# Designing a minibinder for a bacterial Gfo/Idh/MocA-like oxidoreductase

The target is a bacterial Gfo/Idh/MocA-like oxidoreductase C-terminal domain-containing protein.

Target sequence: MAEGKPIISSSGMRFAKEFAPYHGATHEFGALRTVFATMAKKWETYGIHALESIYPIVGPGFVSVRNTGTYERNVVHLKHSRGIDVVITTTADQIGGSGFITLAGTEGGVTLRSQDTYTAFKAQLESYVGFLRTGTPPVPFAQTRELMQLVIAGIESREAGGAEILLSSFGA

Starting binder: MTIKEIAKKVAKENVELMKEIYGYTEEQLQELIALANEIVDLLSDEDAAIWLDELREEGEILQKMYDAQNN

A model of the two together, with the target as the first chain:
Amino acid sequence: MAEGKPIISSSGMRFAKEFAPYHGATHEFGALRTVFATMAKKWETYGIHALESIYPIVGPGFVSVRNTGTYERNVVHLKHSRGIDVVITTTADQIGGSGFITLAGTEGGVTLRSQDTYTAFKAQLESYVGFLRTGTPPVPFAQTRELMQLVIAGIESREAGGAEILLSSFGA
Amino acid sequence: MTIKEIAKKVAKENVELMKEIYGYTEEQLQELIALANEIVDLLSDEDAAIWLDELREEGEILQKMYDAQNN
Repeated sequence: MAEGKPIISSSGMRFAKEFAPYHGATHEFGALRTVFATMAKKWETYGIHALESIYPIVGPGFVSVRNTGTYERNVVHLKHSRGIDVVITTTADQIGGSGFITLAGTEGGVTLRSQDTYTAFKAQLESYVGFLRTGTPPVPFAQTRELMQLVIAGIESREAGGAEILLSSFGA
Repeated sequence: MTIKEIAKKVAKENVELMKEIYGYTEEQLQELIALANEIVDLLSDEDAAIWLDELREEGEILQKMYDAQNN
């Protein structure tokens, strides 16, 4: 039941039209090396939105998470099996800057900003209506599980003084 | 009020705040409200209560964003 639900809580960052051209097609940068994203608030509640903004770009296959920040100011380094370093910050009192991402590779890079929140949020709601009507999840369950594991690993790392948490530690 | 009536009310309030924060048109606002209402109608009472809790959390955040923009 709960595991089959899509993540519907807040921003439609997964559906940001400004990021869509980069979904799955990262080879135009050569080998993608670095992804930055920033988000307001706390990792526990808002980290998922930053993750969803970049997840369709890098795809599944994260390996580890290290959070060297604090409860109020998270600095999360996520390693991807494709050799990509993802860095996400969440800052409790940050009002602006959410939806900024940077993609950098061996042959180019870009900085993007989510601007059309209406289109993104509408798409998110439409996706949820489609799920409720058909029973077909908009995102494969394995990807939703990995996203949740990344959020949890970021909390565990912070509580363990910045220790690297391997995703393999959550089992199958 | 039923759980679903409350969920629709809170969802509408959230989208109204989003309209003020991001500058949506009235037509855009009404489209989002209609979608939120459709979601609530499709949910069980149990799932609507869960979504209501999420909507309330997001509403607090939206209210802070609105206040920061207007203070």

Every structure and every effect on binding described here comes from computer prediction, not from measurement.

## Step 1: E54R

Problem: Does E54R, in the binder's third helix, favour or disfavour binding?

Solution: It is predicted to do neither. E54 only grazes the target's I8, and arginine finds no lasting partner, which may be why reversing the charge matters so little. Elsewhere, binder L62 meets target S10, while binder Y24 stops resting against target T117. The starting design remains the incumbent, the best design so far.

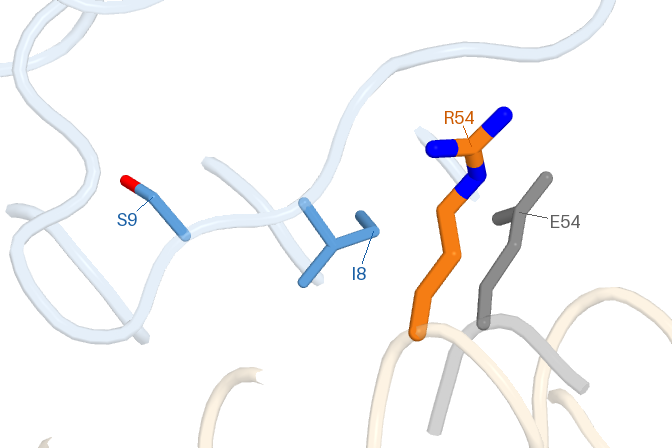
E54R beside target I8 and S9, with the old side chain gray, the new one orange and target residues blue. Here and below, any dashes link polar atoms that lie close in one sampled model; the description keeps to bonds found in a majority of the models.

## Step 2: E58H

Problem: Is E58H, also in helix 3, harmful or helpful to the complex?

Solution: Neither; the prediction is roughly neutral. E58 lies against target S10 and hydrogen-bonds to target Y46, whereas histidine only brushes both. Binder Y24 gains a hydrogen bond to the backbone of target Y118, which might offset the loss. The incumbent stays.

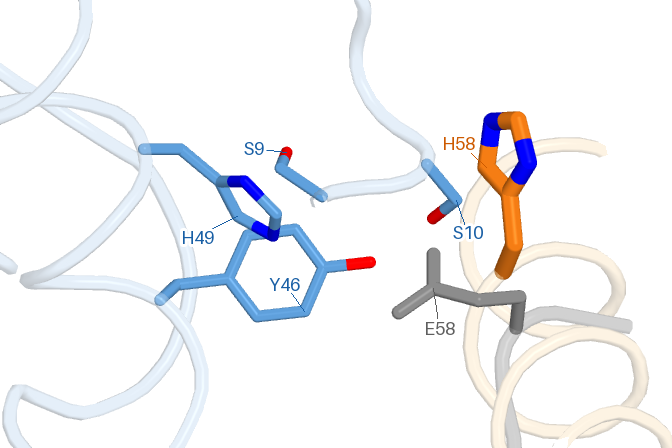
E58H with target S9, S10, Y46 and H49.

## Step 3: W51F

Problem: With W51F in helix 3, would the binder hold the target more firmly?

Solution: No, its predicted hold is about as firm as before. Tryptophan leans on target I8, and the smaller phenylalanine leans on target Y128 instead. Binder Y24 also loses its packing against target T117. Trading one hydrophobic partner for another seems to be an even exchange, and W51 is kept.

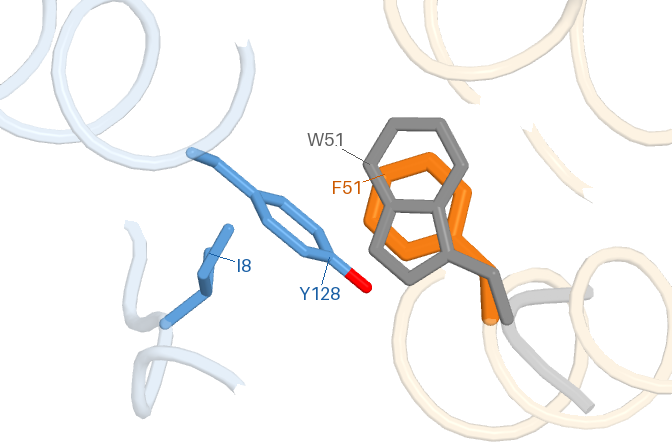
W51F with target I8 and Y128.

## Step 4: I61F

Problem: What does I61F, further along helix 3, do to binding?

Solution: It favours binding in the prediction. Isoleucine touches target K41 and Y46, while phenylalanine settles against A40, on a target strand, and K41. Binder E58 also gains a salt bridge to K41. The broad ring plausibly covers the alanine and the lysine's hydrocarbon stem better than a short, branched side chain can. I61F joins the incumbent.

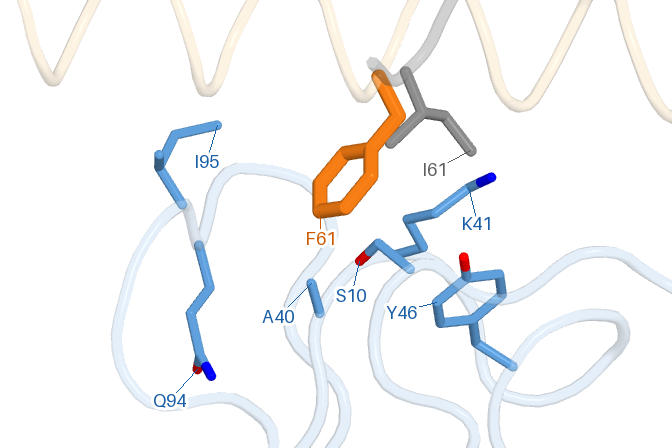
I61F with target S10, A40, K41, Y46, Q94 and I95.

## Step 5: E58T

Problem: Does E58T in helix 3 help or harm the complex?

Solution: The model finds it harmful. In this incumbent, E58 hydrogen-bonds to the target's S10 backbone and Y46, and pairs with target K41. Threonine merely skims Y46, and binder M18 loses contact with S10. Histidine was tolerated here, but before F61 arrived, when E58 had fewer polar partners and perhaps less to lose. E58 stays.

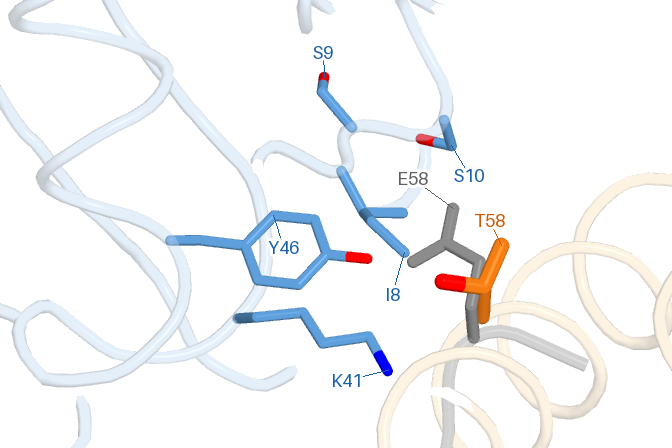
E58T with target I8, S9, S10, K41 and Y46.

## Step 6: I50N

Problem: Would I50N, early in helix 3, give the binder a firmer grip?

Solution: No, the computed grip is much the same. I50 hardly reaches target K5, and asparagine makes no stable contact. Binder Y24 again loses its packing against target T117. Position 50 appears peripheral enough to accept a polar side chain, but the mutation is not adopted.

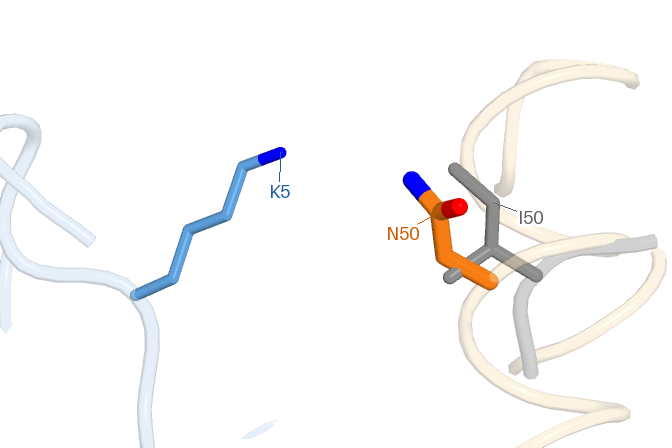
I50N near target K5.

## Step 7: K64R

Problem: Is binding favoured or disfavoured by K64R, late in helix 3?

Solution: Neither, according to the prediction. Lysine grazes target I95. Arginine, with its broad, hydrogen-donating tip, rests on I95 and bonds to the backbone of target A92. These added contacts bring no clear gain, so the contacts alone do not explain the result. The incumbent keeps K64.

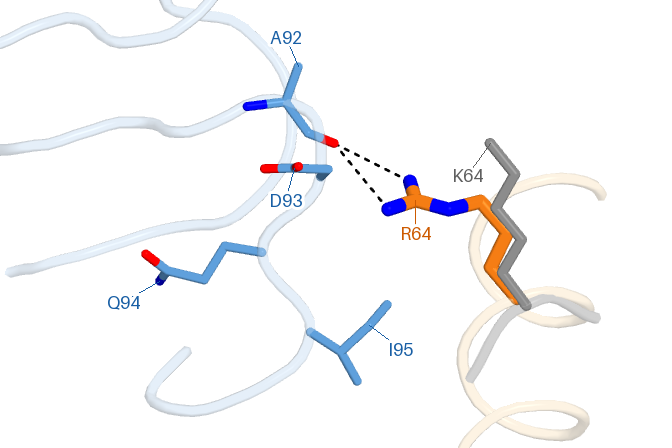
K64R with target A92, D93, Q94 and I95.

## Step 8: E57D

Problem: Is E57D in helix 3 helpful or harmful?

Solution: It is predicted to be helpful. E57 makes only glancing contact with target K41 and T45, but aspartate forms a salt bridge with K41. The charge is unchanged, so the likely explanation is geometry: a side chain one carbon shorter places its carboxylate where the lysine can meet it. The incumbent now carries both I61F and E57D.

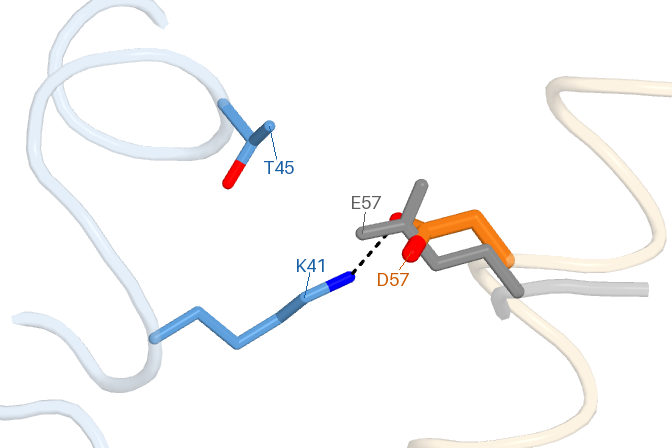
E57D with target K41 and T45.

## Step 9: F61I

Problem: With F61I restoring the original helix 3 residue, would the binder hold on more tightly?

Solution: No, less tightly in the model. F61 now spans target A40, K41 and Y46, and isoleucine gives up A40. Binder D57 loses its salt bridge to K41, although binder E60 picks one up and binder E58 gains contact with target S9. Together with step 4, this suggests that the ring's reach to A40 matters, with or without D57. F61 stays.

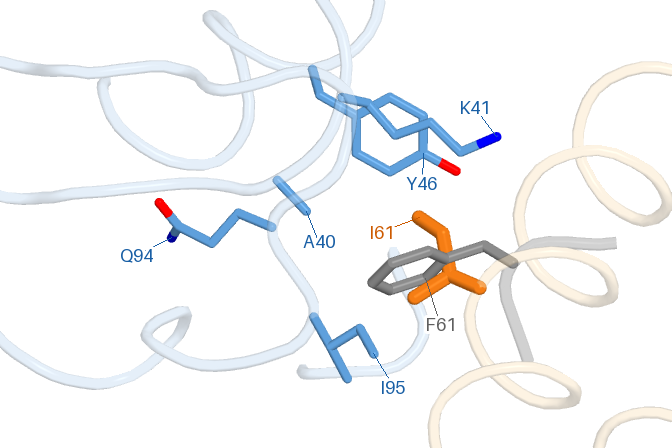
F61I with target A40, K41, Y46, Q94 and I95.

## Step 10: E58S

Problem: Does E58S in helix 3 work for or against binding?

Solution: It is predicted to work against it. E58 now nestles against target S10, hydrogen-bonding to its backbone and side chain as well as to target Y46. Serine keeps a bond to S10 but seems too short to bridge to Y46. New hydrogen bonds, from binder Y24 to the target's Y118 backbone and from the binder's D57 backbone to target K41, do not make up the difference. The incumbent is unchanged.

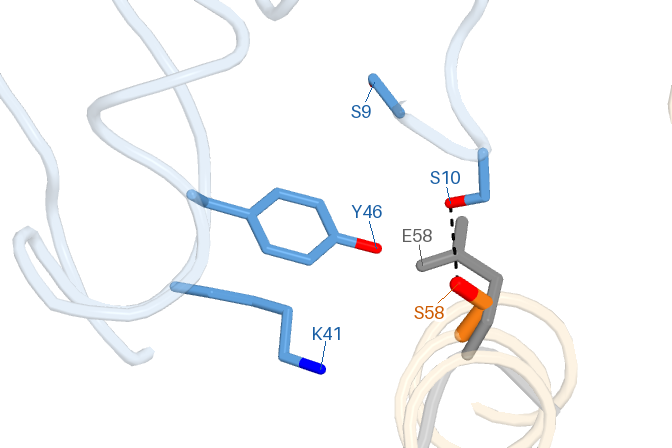
E58S with target S9, S10, K41 and Y46.

## Step 11: A36G

Problem: Does the complex gain or suffer from A36G, in the binder's second helix?

Solution: The computed effect is roughly neutral. A36 only just reaches target L125, and glycine has no persistent contact. Binder I39 also slips off target L132. Glycine generally makes helices less stable, but this methyl group seems to contribute little to the interface. A36 is retained.

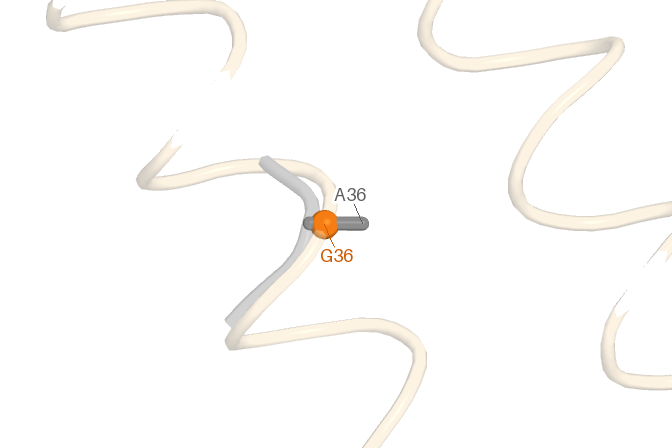
A36G, with no target residue close enough to be drawn.

## Step 12: L42V

Problem: Would a binder carrying L42V, near the end of helix 2, cling more firmly?

Solution: No, it is expected to cling less firmly. Leucine lies across target L132 and R133, while valine reaches only L132. Binder E38, W51 and E58 gain contacts with target R133, I8 and S9 respectively, without rescuing the result. Valine is shorter and less at home in a helix, and either property could contribute. L42 stays.

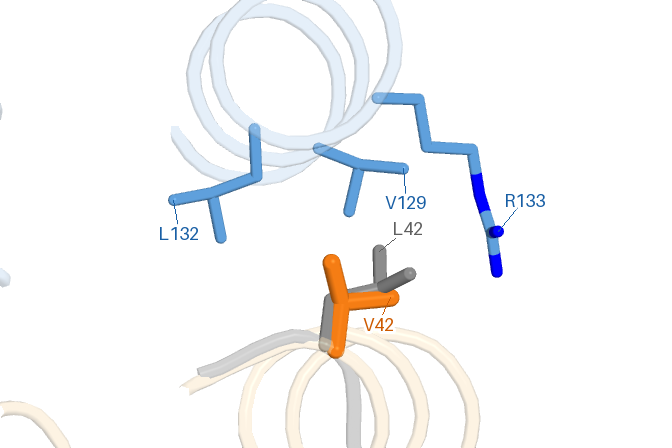
L42V with target V129, L132 and R133.

## Step 13: E58K

Problem: How does E58K in helix 3 bear on binding?

Solution: It disfavours binding in the model. Glutamate's hydrogen bonds to target S10 and Y46 vanish, and lysine only brushes target Y46 and F121. Binder I39 also loses target L132, and binder F61 loses Y46. Lysine has length but cannot accept hydrogen bonds as a carboxylate does, and its charge may be unwelcome near target K41. The incumbent keeps E58.

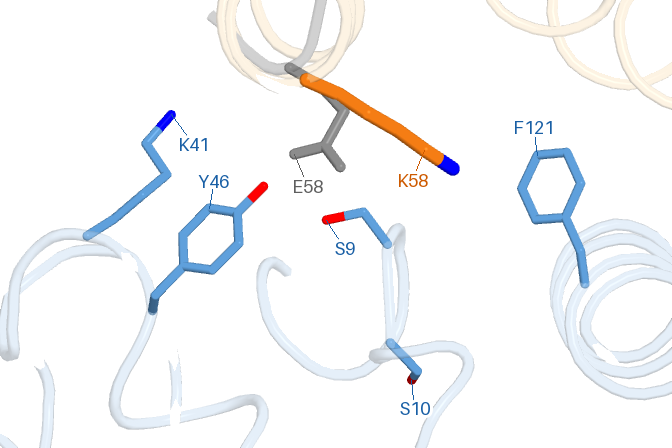
E58K with target S9, S10, K41, Y46 and F121.

## Step 14: E31Q

Problem: Is E31Q in helix 2 a help or a hindrance?

Solution: Neither; it comes out roughly neutral in the prediction. E31 hydrogen-bonds to target Y118 and both touches and forms a salt bridge with target K122, but it also sits near the negative target E126. Glutamine keeps only the Y118 bond. Losing an attraction and a repulsion together may cancel out. The mutation is not carried forward.

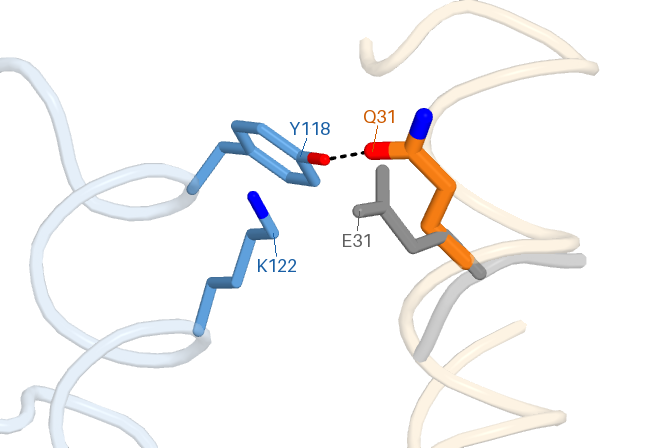
E31Q with target Y118 and K122.

## Step 15: L32D

Problem: Would L32D, midway along helix 2, tighten the binder's hold?

Solution: No, the predicted hold is far weaker. Leucine fits among target Y118, F121 and K122. Aspartate still touches the aromatic rings but loses K122. Binder Y24 also loses its hydrogen bond to target T117, and binder D47 its salt bridge to target K5. Burying a charge against these rings probably costs a great deal, because the carboxylate must shed water with little in return. L32 stays.

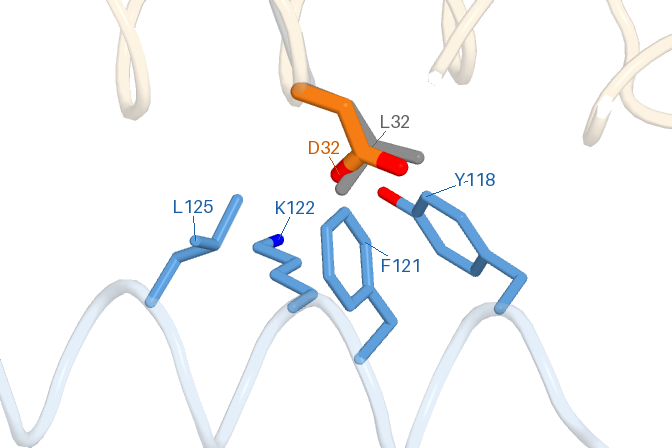
L32D with target Y118, F121, K122 and L125.

## Step 16: E58A

Problem: Does E58A in helix 3 favour binding or disfavour it?

Solution: It is predicted to disfavour it. Alanine makes no lasting target contact, so the links to target S10 and Y46 disappear. Since alanine suits helices and adds neither bulk nor charge, the loss probably reflects what glutamate itself supplies in this incumbent. E58 is kept.

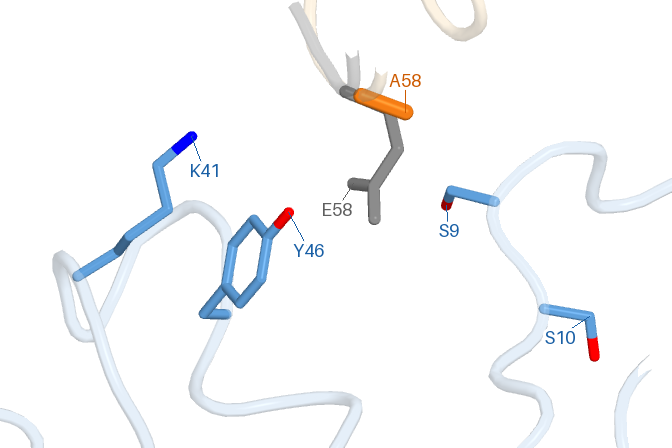
E58A with target S9, S10, K41 and Y46.

## The final design

The best design is the starting binder with I61F and E57D. Its predicted binding is far better than the start's, and its interface is modelled with confidence.

Final binder: MTIKEIAKKVAKENVELMKEIYGYTEEQLQELIALANEIVDLLSDEDAAIWLDELRDEGEFLQKMYDAQNN

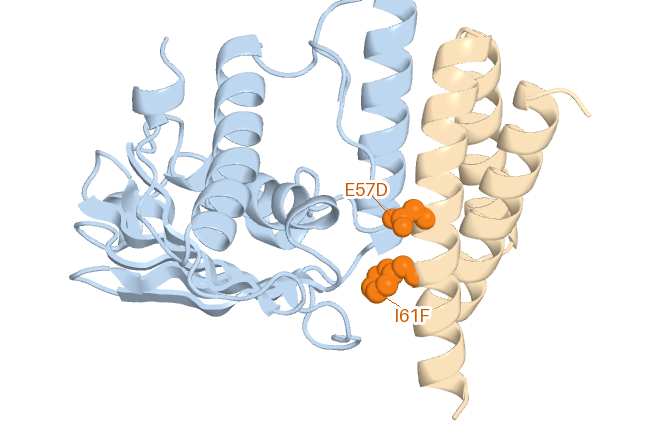
The final complex, with the target pale blue, the binder pale orange and the side chains that differ from the start as orange spheres.

## What this target wants from a binder

The predictions favour a hydrophobic stripe on binder helix 2, formed by L32, L35, I39 and L42, lying along the target helix that runs from T117 to R133. Leucine is preferred to aspartate at 32 by a wide margin, and to valine at 42. Binder M18, Y22, Y24, Q28 and L43 extend this surface, and binder E38 and D47 pair with target R133 and K5. Apart from 32 and 42, these positions are untested.

On helix 3, the predictions favour an aromatic ring at 61 against target A40, K41 and Y46, a short acid at 57 to pair with K41, and glutamate at 58 to bridge target S10 and Y46. With F61 in place, threonine, serine, lysine and alanine all do worse at 58; histidine is neutral in the starting design, its only test.

Binder positions 31, 36, 50, 51, 54 and 64 each tolerate the substitution tried, without gain. What the predictions argue against is putting a charge at 32, shortening the side chain at 42 or 61, and breaking the polar network around 58.